The target was an ArsD family arsenic metallochaperone protein from Romboutsia.

Target sequence: MKKMKIFESAECTVEQTPGAKKDLELMRVHIILSTLRSNGIDVERYNIVYDKSPFIENKKVYMILEDDGIESLPIIVIDDEVVMVGRYPSRGEFAKLLGISKNILINKQNNGILRYLDM

Starting minibinder sequence: SDEERRRRLRELQKQMFRVQGEILSGGASPELLRTLNDLVDEYERESPDTDPSRITAAFFREFLEEQQ

This is the structural model for those sequences.
Amino acid sequence: MKKMKIFESAECTVEQTPGAKKDLELMRVHIILSTLRSNGIDVERYNIVYDKSPFIENKKVYMILEDDGIESLPIIVIDDEVVMVGRYPSRGEFAKLLGISKNILINKQNNGILRYLDM
Amino acid sequence: SDEERRRRLRELQKQMFRVQGEILSGGASPELLRTLNDLVDEYERESPDTDPSRITAAFFREFLEEQQ
Repeated sequence: MKKMKIFESAECTVEQTPGAKKDLELMRVHIILSTLRSNGIDVERYNIVYDKSPFIENKKVYMILEDDGIESLPIIVIDDEVVMVGRYPSRGEFAKLLGISKNILINKQNNGILRYLDM
Repeated sequence: SDEERRRRLRELQKQMFRVQGEILSGGASPELLRTLNDLVDEYERESPDTDPSRITAAFFREFLEEQQ
């Protein structure tokens, strides 16, 4: 199974009252990752405020930070390969990148809210 | 100008990461530590008081503290 790691900034914390476009994106990601976890697929997340070592130890991630700064976050890595910079994957992109069926992310309980949040 | 200030901040940030990278790969010298500290001081003076700016500065300040 491919291993996905998401390197994030502190600004990626979900607010209590989502209203900004950034907050809606983070809520969408939270729901997708929770659904993945419920299906036995655990995605590693590193927050630059709390998890500094992964950012320093991953030379590819560090080089992107050196070139483009902390504003280059989020950075998505699969098996030591950078696959996305500067944005979170869509629901379909998560499935494609992980090599899983999109149907795992489309169930009756969350399909409506995920479609709404896929702005 | 505001555009010129943003360009300076981006250059400072790039230099801070580069100097930190040199310390991590080759070890801390008094000169490299002084250089990084001076860059962070300048960044804080020039940057707006925003969450991204505070996170950037704190990232390097905490690294410098660990090198004591």

All structures and outcomes here are computed predictions, untested by experiment.

The first variant combined R10E and K14F in the binder's helix 1, and its predicted affinity fell far short of the starting design's. R10 had made no steady contact, while K14 had rested against the target's D67. The variant could not be placed reliably on the target. Trading two positive charges for an acid and an aromatic ring may have suited this acidic patch poorly.

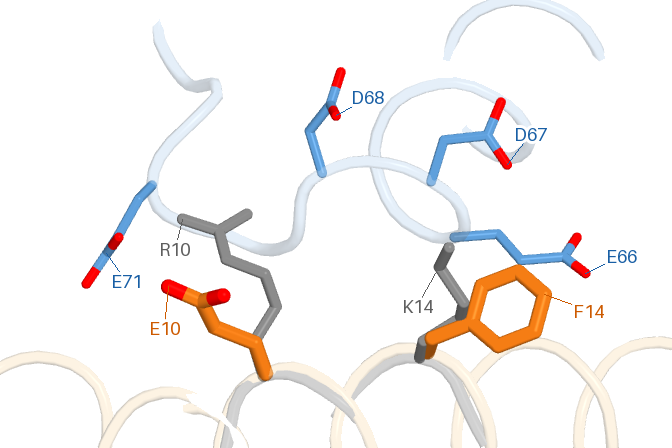
R10E and K14F overlaid on the earlier pose near target E66, D67, D68 and E71, with old side chains gray, new ones orange and target residues blue. Throughout, dashed lines are the polar contacts of just the one model drawn; the text follows the consensus of the predictions, so the two can differ.

F59Y and E62D, in helix 3, made the binder much less sticky in the model. F59 had packed against the target's I48, K52 and I56, and the binder's E62 had formed a salt bridge with that same lysine. No dependable pose emerged. A hydroxyl among hydrophobic groups or a shortened acid could each have been responsible.

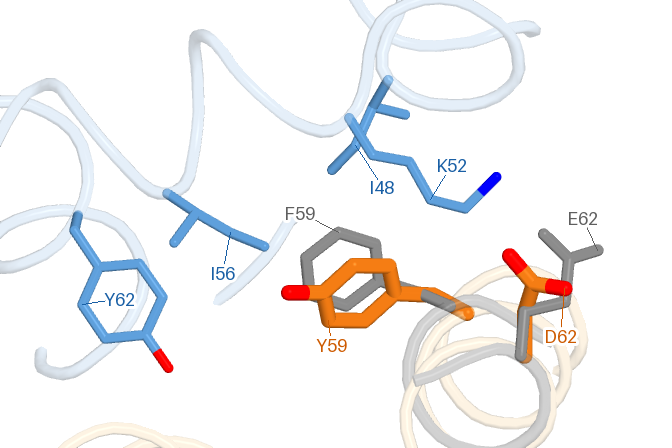
F59Y and E62D overlaid on the earlier pose beside target I48, K52, I56 and Y62.

With R18Q and I55T, predicted binding improved greatly. In helix 1, Q18 replaced a salt bridge to the target's E66 with a hydrogen bond and stayed packed against it. In helix 3, position 55 moved from the target's A10 and V49 to I70, while the binder's Q13 lost its hydrogen bond to the I70 backbone. These contacts did not readily explain the gain, and neither mutation could be credited alone. Both were carried forward.

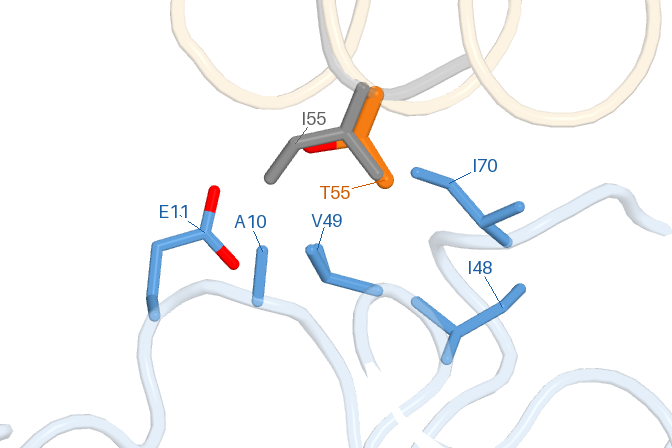
I55T with target A10, E11, I48, V49 and I70.

Next came P52R in helix 3, and computed affinity rose. The proline had only grazed the target's E11 and I70, whereas the arginine packed against I70 and E71, and the binder's Q13 regained its backbone hydrogen bond. A long, positive side chain plausibly suited this acidic edge. The mutation was kept.

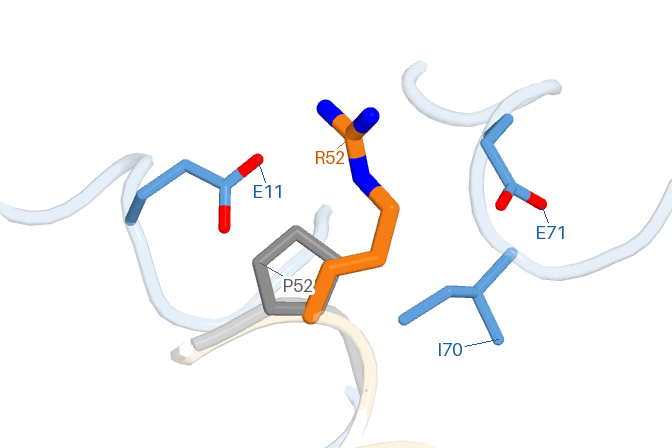
P52R with target E11, I70 and E71.

F17Y and L24K, both in helix 1, badly hurt predicted binding. F17 had lain against the target's Y62, L65 and E66, with a backbone hydrogen bond to Y62, and L24 had covered the target's I56. Both mutations put polar groups into nonpolar packing, which may be why the variant found no convincing pose.

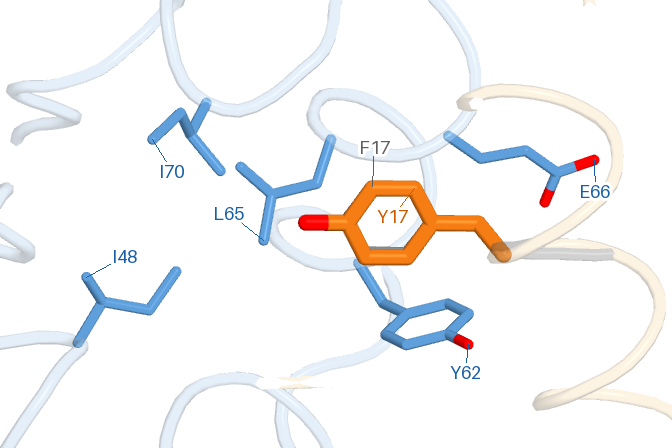
F17Y overlaid on the earlier pose among target I48, Y62, L65, E66 and I70.

The affinity predicted for D51E, in helix 3, roughly equalled that of the best design so far. The aspartate had no lasting contact, and the longer glutamate merely brushed the target's A10, E11 and V14, apparently too lightly to matter. It was set aside.

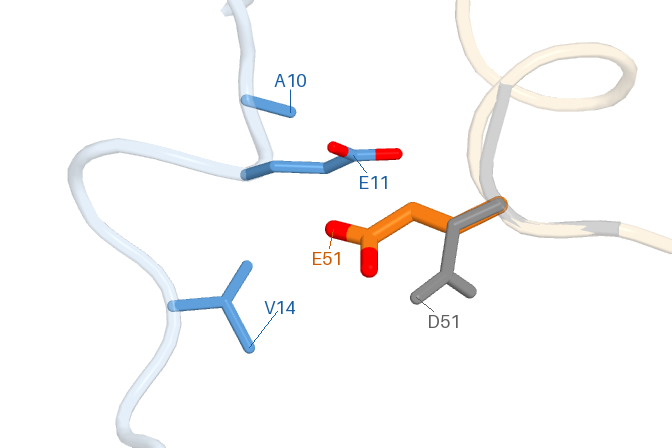
D51E near target A10, E11 and V14.

F17M with R52Q left the modelled binder far less sticky. The pair removed the ring lying on the target's Y62 and L65 and the positive charge beside its E71. With no trustworthy pose, the two losses could not be told apart.

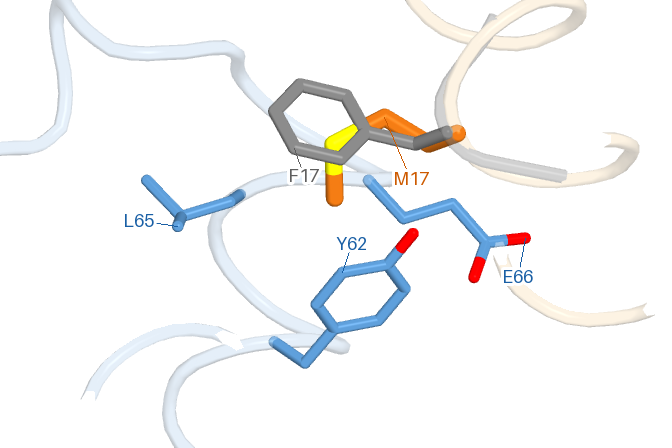
F17M overlaid on the earlier pose beside target Y62, L65 and E66.

For G21A and E62S, predicted binding held about steady. In helix 1, A21 packed on the target's Y62 in place of the glycine's backbone hydrogen bond. S62 hydrogen-bonded to the target's K52, and the binder's own E66 took over the salt bridge, perhaps compensating. Meanwhile, the binder's R52 and F59 lost touch with the target's I70 and I56, respectively. Neither mutation was retained.

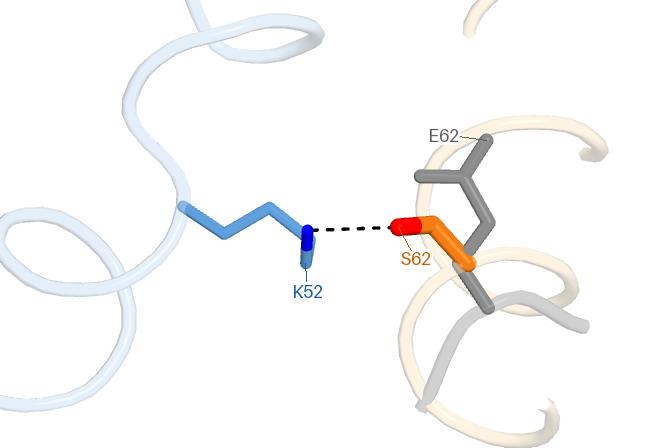
E62S beside target K52.

The next variant carried K14T and R52K, and computed affinity dropped sharply. K14, by now packed against the target's E66, gave way to a threonine that hydrogen-bonded to that residue's backbone. The lysine at binder position 52 only skimmed the target's E11 and E71, losing the arginine's packing on I70 and E71. Positive charge alone seemed insufficient there, although the charge lost at position 14 could also have mattered.

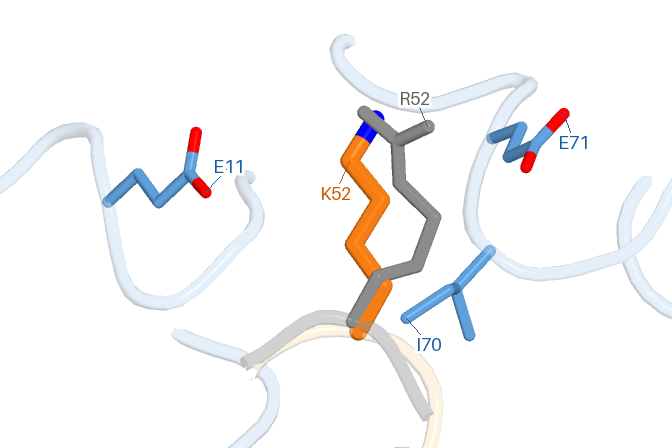
R52K with target E11, I70 and E71.

L24I neither helped nor hurt predicted binding appreciably. Isoleucine packed on the target's I56 as leucine had, suggesting that either branched hydrophobic shape would serve. Leucine stayed.

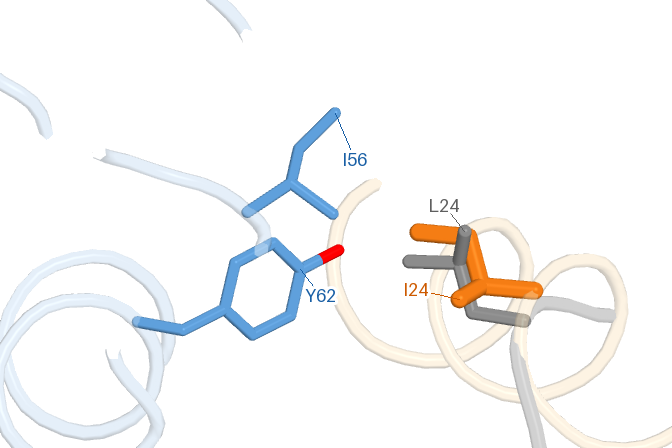
L24I beside target I56 and Y62.

With F17Y and F59T, expected affinity trailed far behind that of the best design so far. The ring against the target's Y62 and L65 gained a hydroxyl, and the ring against its I48 and I56 became a small polar group. No reliable pose remained, possibly because both helices had their hydrophobic contacts disturbed.

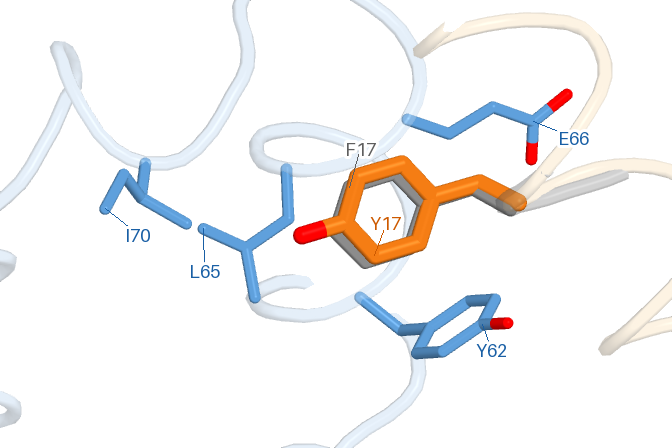
F17Y overlaid on the earlier pose near target Y62, L65, E66 and I70.

K14R and Q18F rendered the binder much less sticky, according to the prediction. Both original residues had packed on the target's E66, and the model could not settle on a placement for the variant. Arginine preserved the charge, whereas phenylalanine could not replace the glutamine's hydrogen bond. That made Q18F the likelier cause, though it was not tested alone.

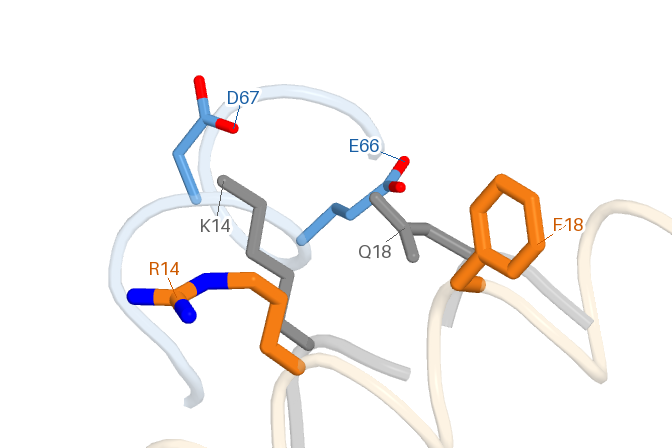
K14R and Q18F near target E66 and D67.

For F59Q alone, predicted binding deteriorated severely. The packing on the target's I48, K52 and I56 gave way to an uncertain pose. This isolated position 59 as important, probably because a polar amide could not cover two isoleucines and a lysine's aliphatic stem as the ring had.

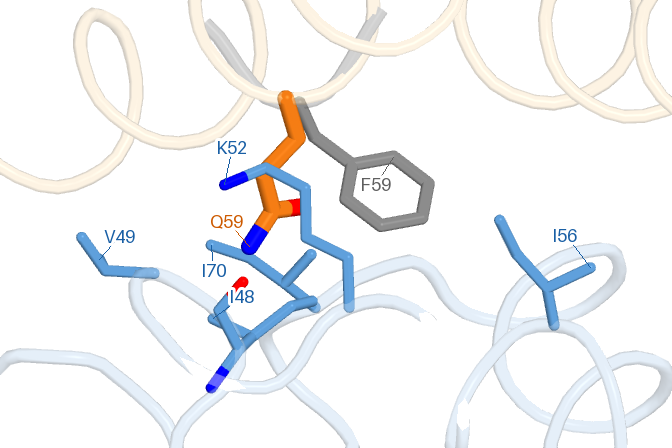
F59Q overlaid on the earlier pose among target I48, V49, K52, I56 and I70.

F17N and E62Q followed, and modelled affinity worsened greatly. Asparagine offered little nonpolar surface to the target's Y62 and L65, and glutamine lacked the charge to pair with its K52. No credible pose was found. Since the earlier variant containing E62S had been tolerated, suspicion fell mainly on F17N.

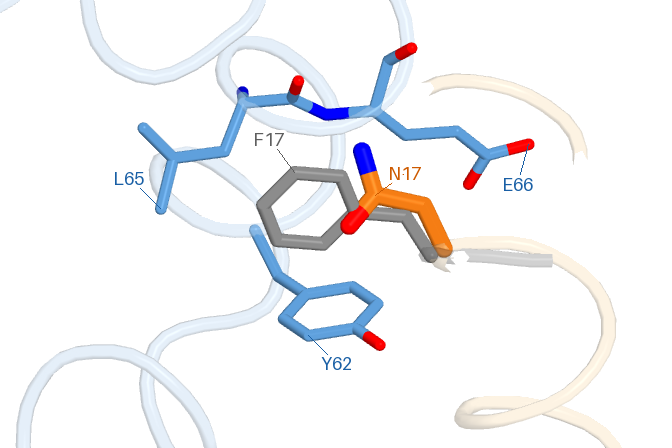
F17N overlaid on the earlier pose beside target Y62, L65 and E66.

F17M by itself did great harm to predicted binding. The complex that had held F17 against the target's Y62, L65 and E66 was no longer modelled with confidence. Methionine is hydrophobic but flexible, so the site appeared to need a flat, rigid ring. The poor results of both F17Y variants hinted that the ring should also lack a hydroxyl.

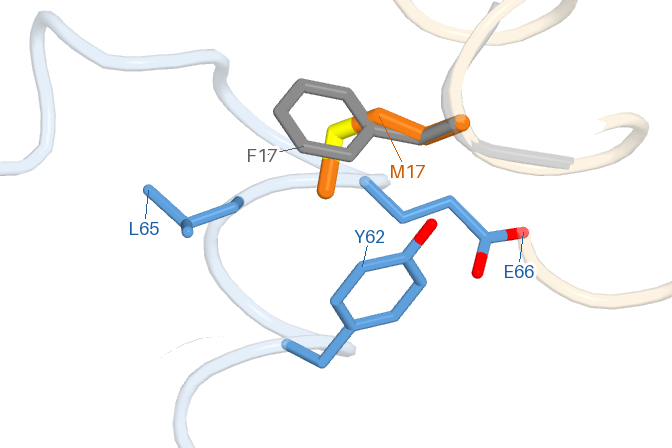
F17M overlaid on the earlier pose against target Y62, L65 and E66.

The affinity predicted for G21R with D51E exceeded that of the best design so far. R21 kept the glycine's backbone hydrogen bond to the target's Y62, packed against that residue and added a salt bridge to the target's E66. E51 now rested on the target's C12, while the binder's R52 lost contact with I70. D51E alone had changed little, which pointed to the arginine, though G21R was never isolated. Both were kept.

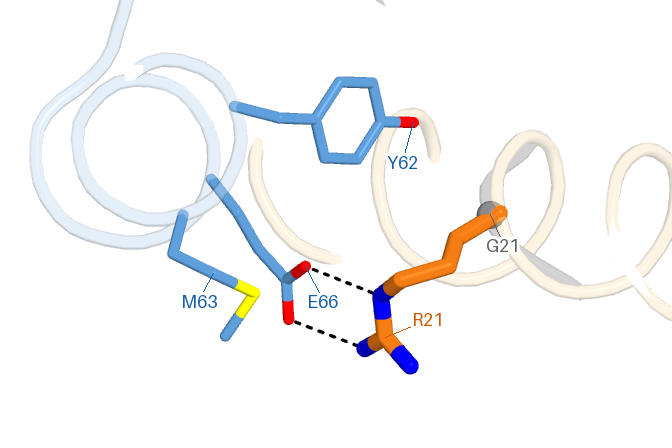
G21R with target Y62, M63 and E66.

That variant was the best overall. It carried R18Q, G21R, D51E, P52R and I55T, had a confidently modelled interface, and was predicted to bind far better than the starting design.

Final sequence: SDEERRRRLRELQKQMFQVQREILSGGASPELLRTLNDLVDEYERESPDTERSRTTAAFFREFLEEQQ

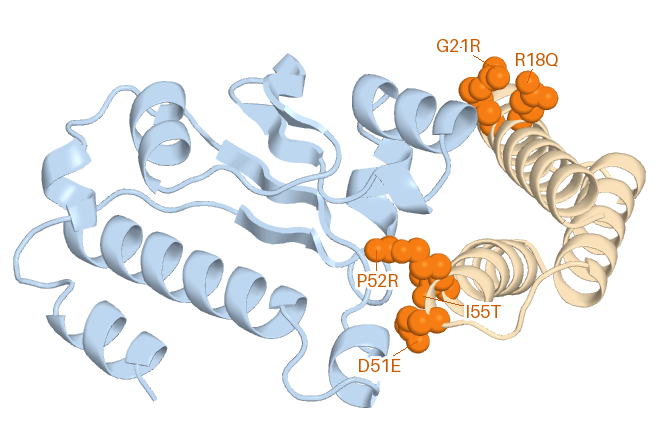
The final complex, with the target pale blue, the binder pale orange and side chains that differ from the start as orange spheres.

The predictions favored a binder with two phenylalanine anchors: F17 against the target's Y62, L65 and E66, and F59 against its I48, K52 and I56. Leucine or isoleucine at binder position 24 covered the target's I56. Around this core, they favored polar partners, with the binder's K14, Q18 and R21 surrounding the target's E66, Q20 hydrogen-bonding to its Y62, and Q13 to its I70 backbone. Arginine suited binder position 52, beside the target's E71, despite ending up near the like-charged target K22. The target's K52 paired with an acid, which either the binder's E62 or its E66 could supply. T55 and E51 arrived with partner mutations, so their own value remained uncertain.

The clearest thing to avoid was replacing either phenylalanine, since every such variant was predicted to bind far worse. Variants that altered K14, swapped R52 for lysine or glutamine, or introduced Q18F or L24K also fared badly in the model, though always alongside another mutation.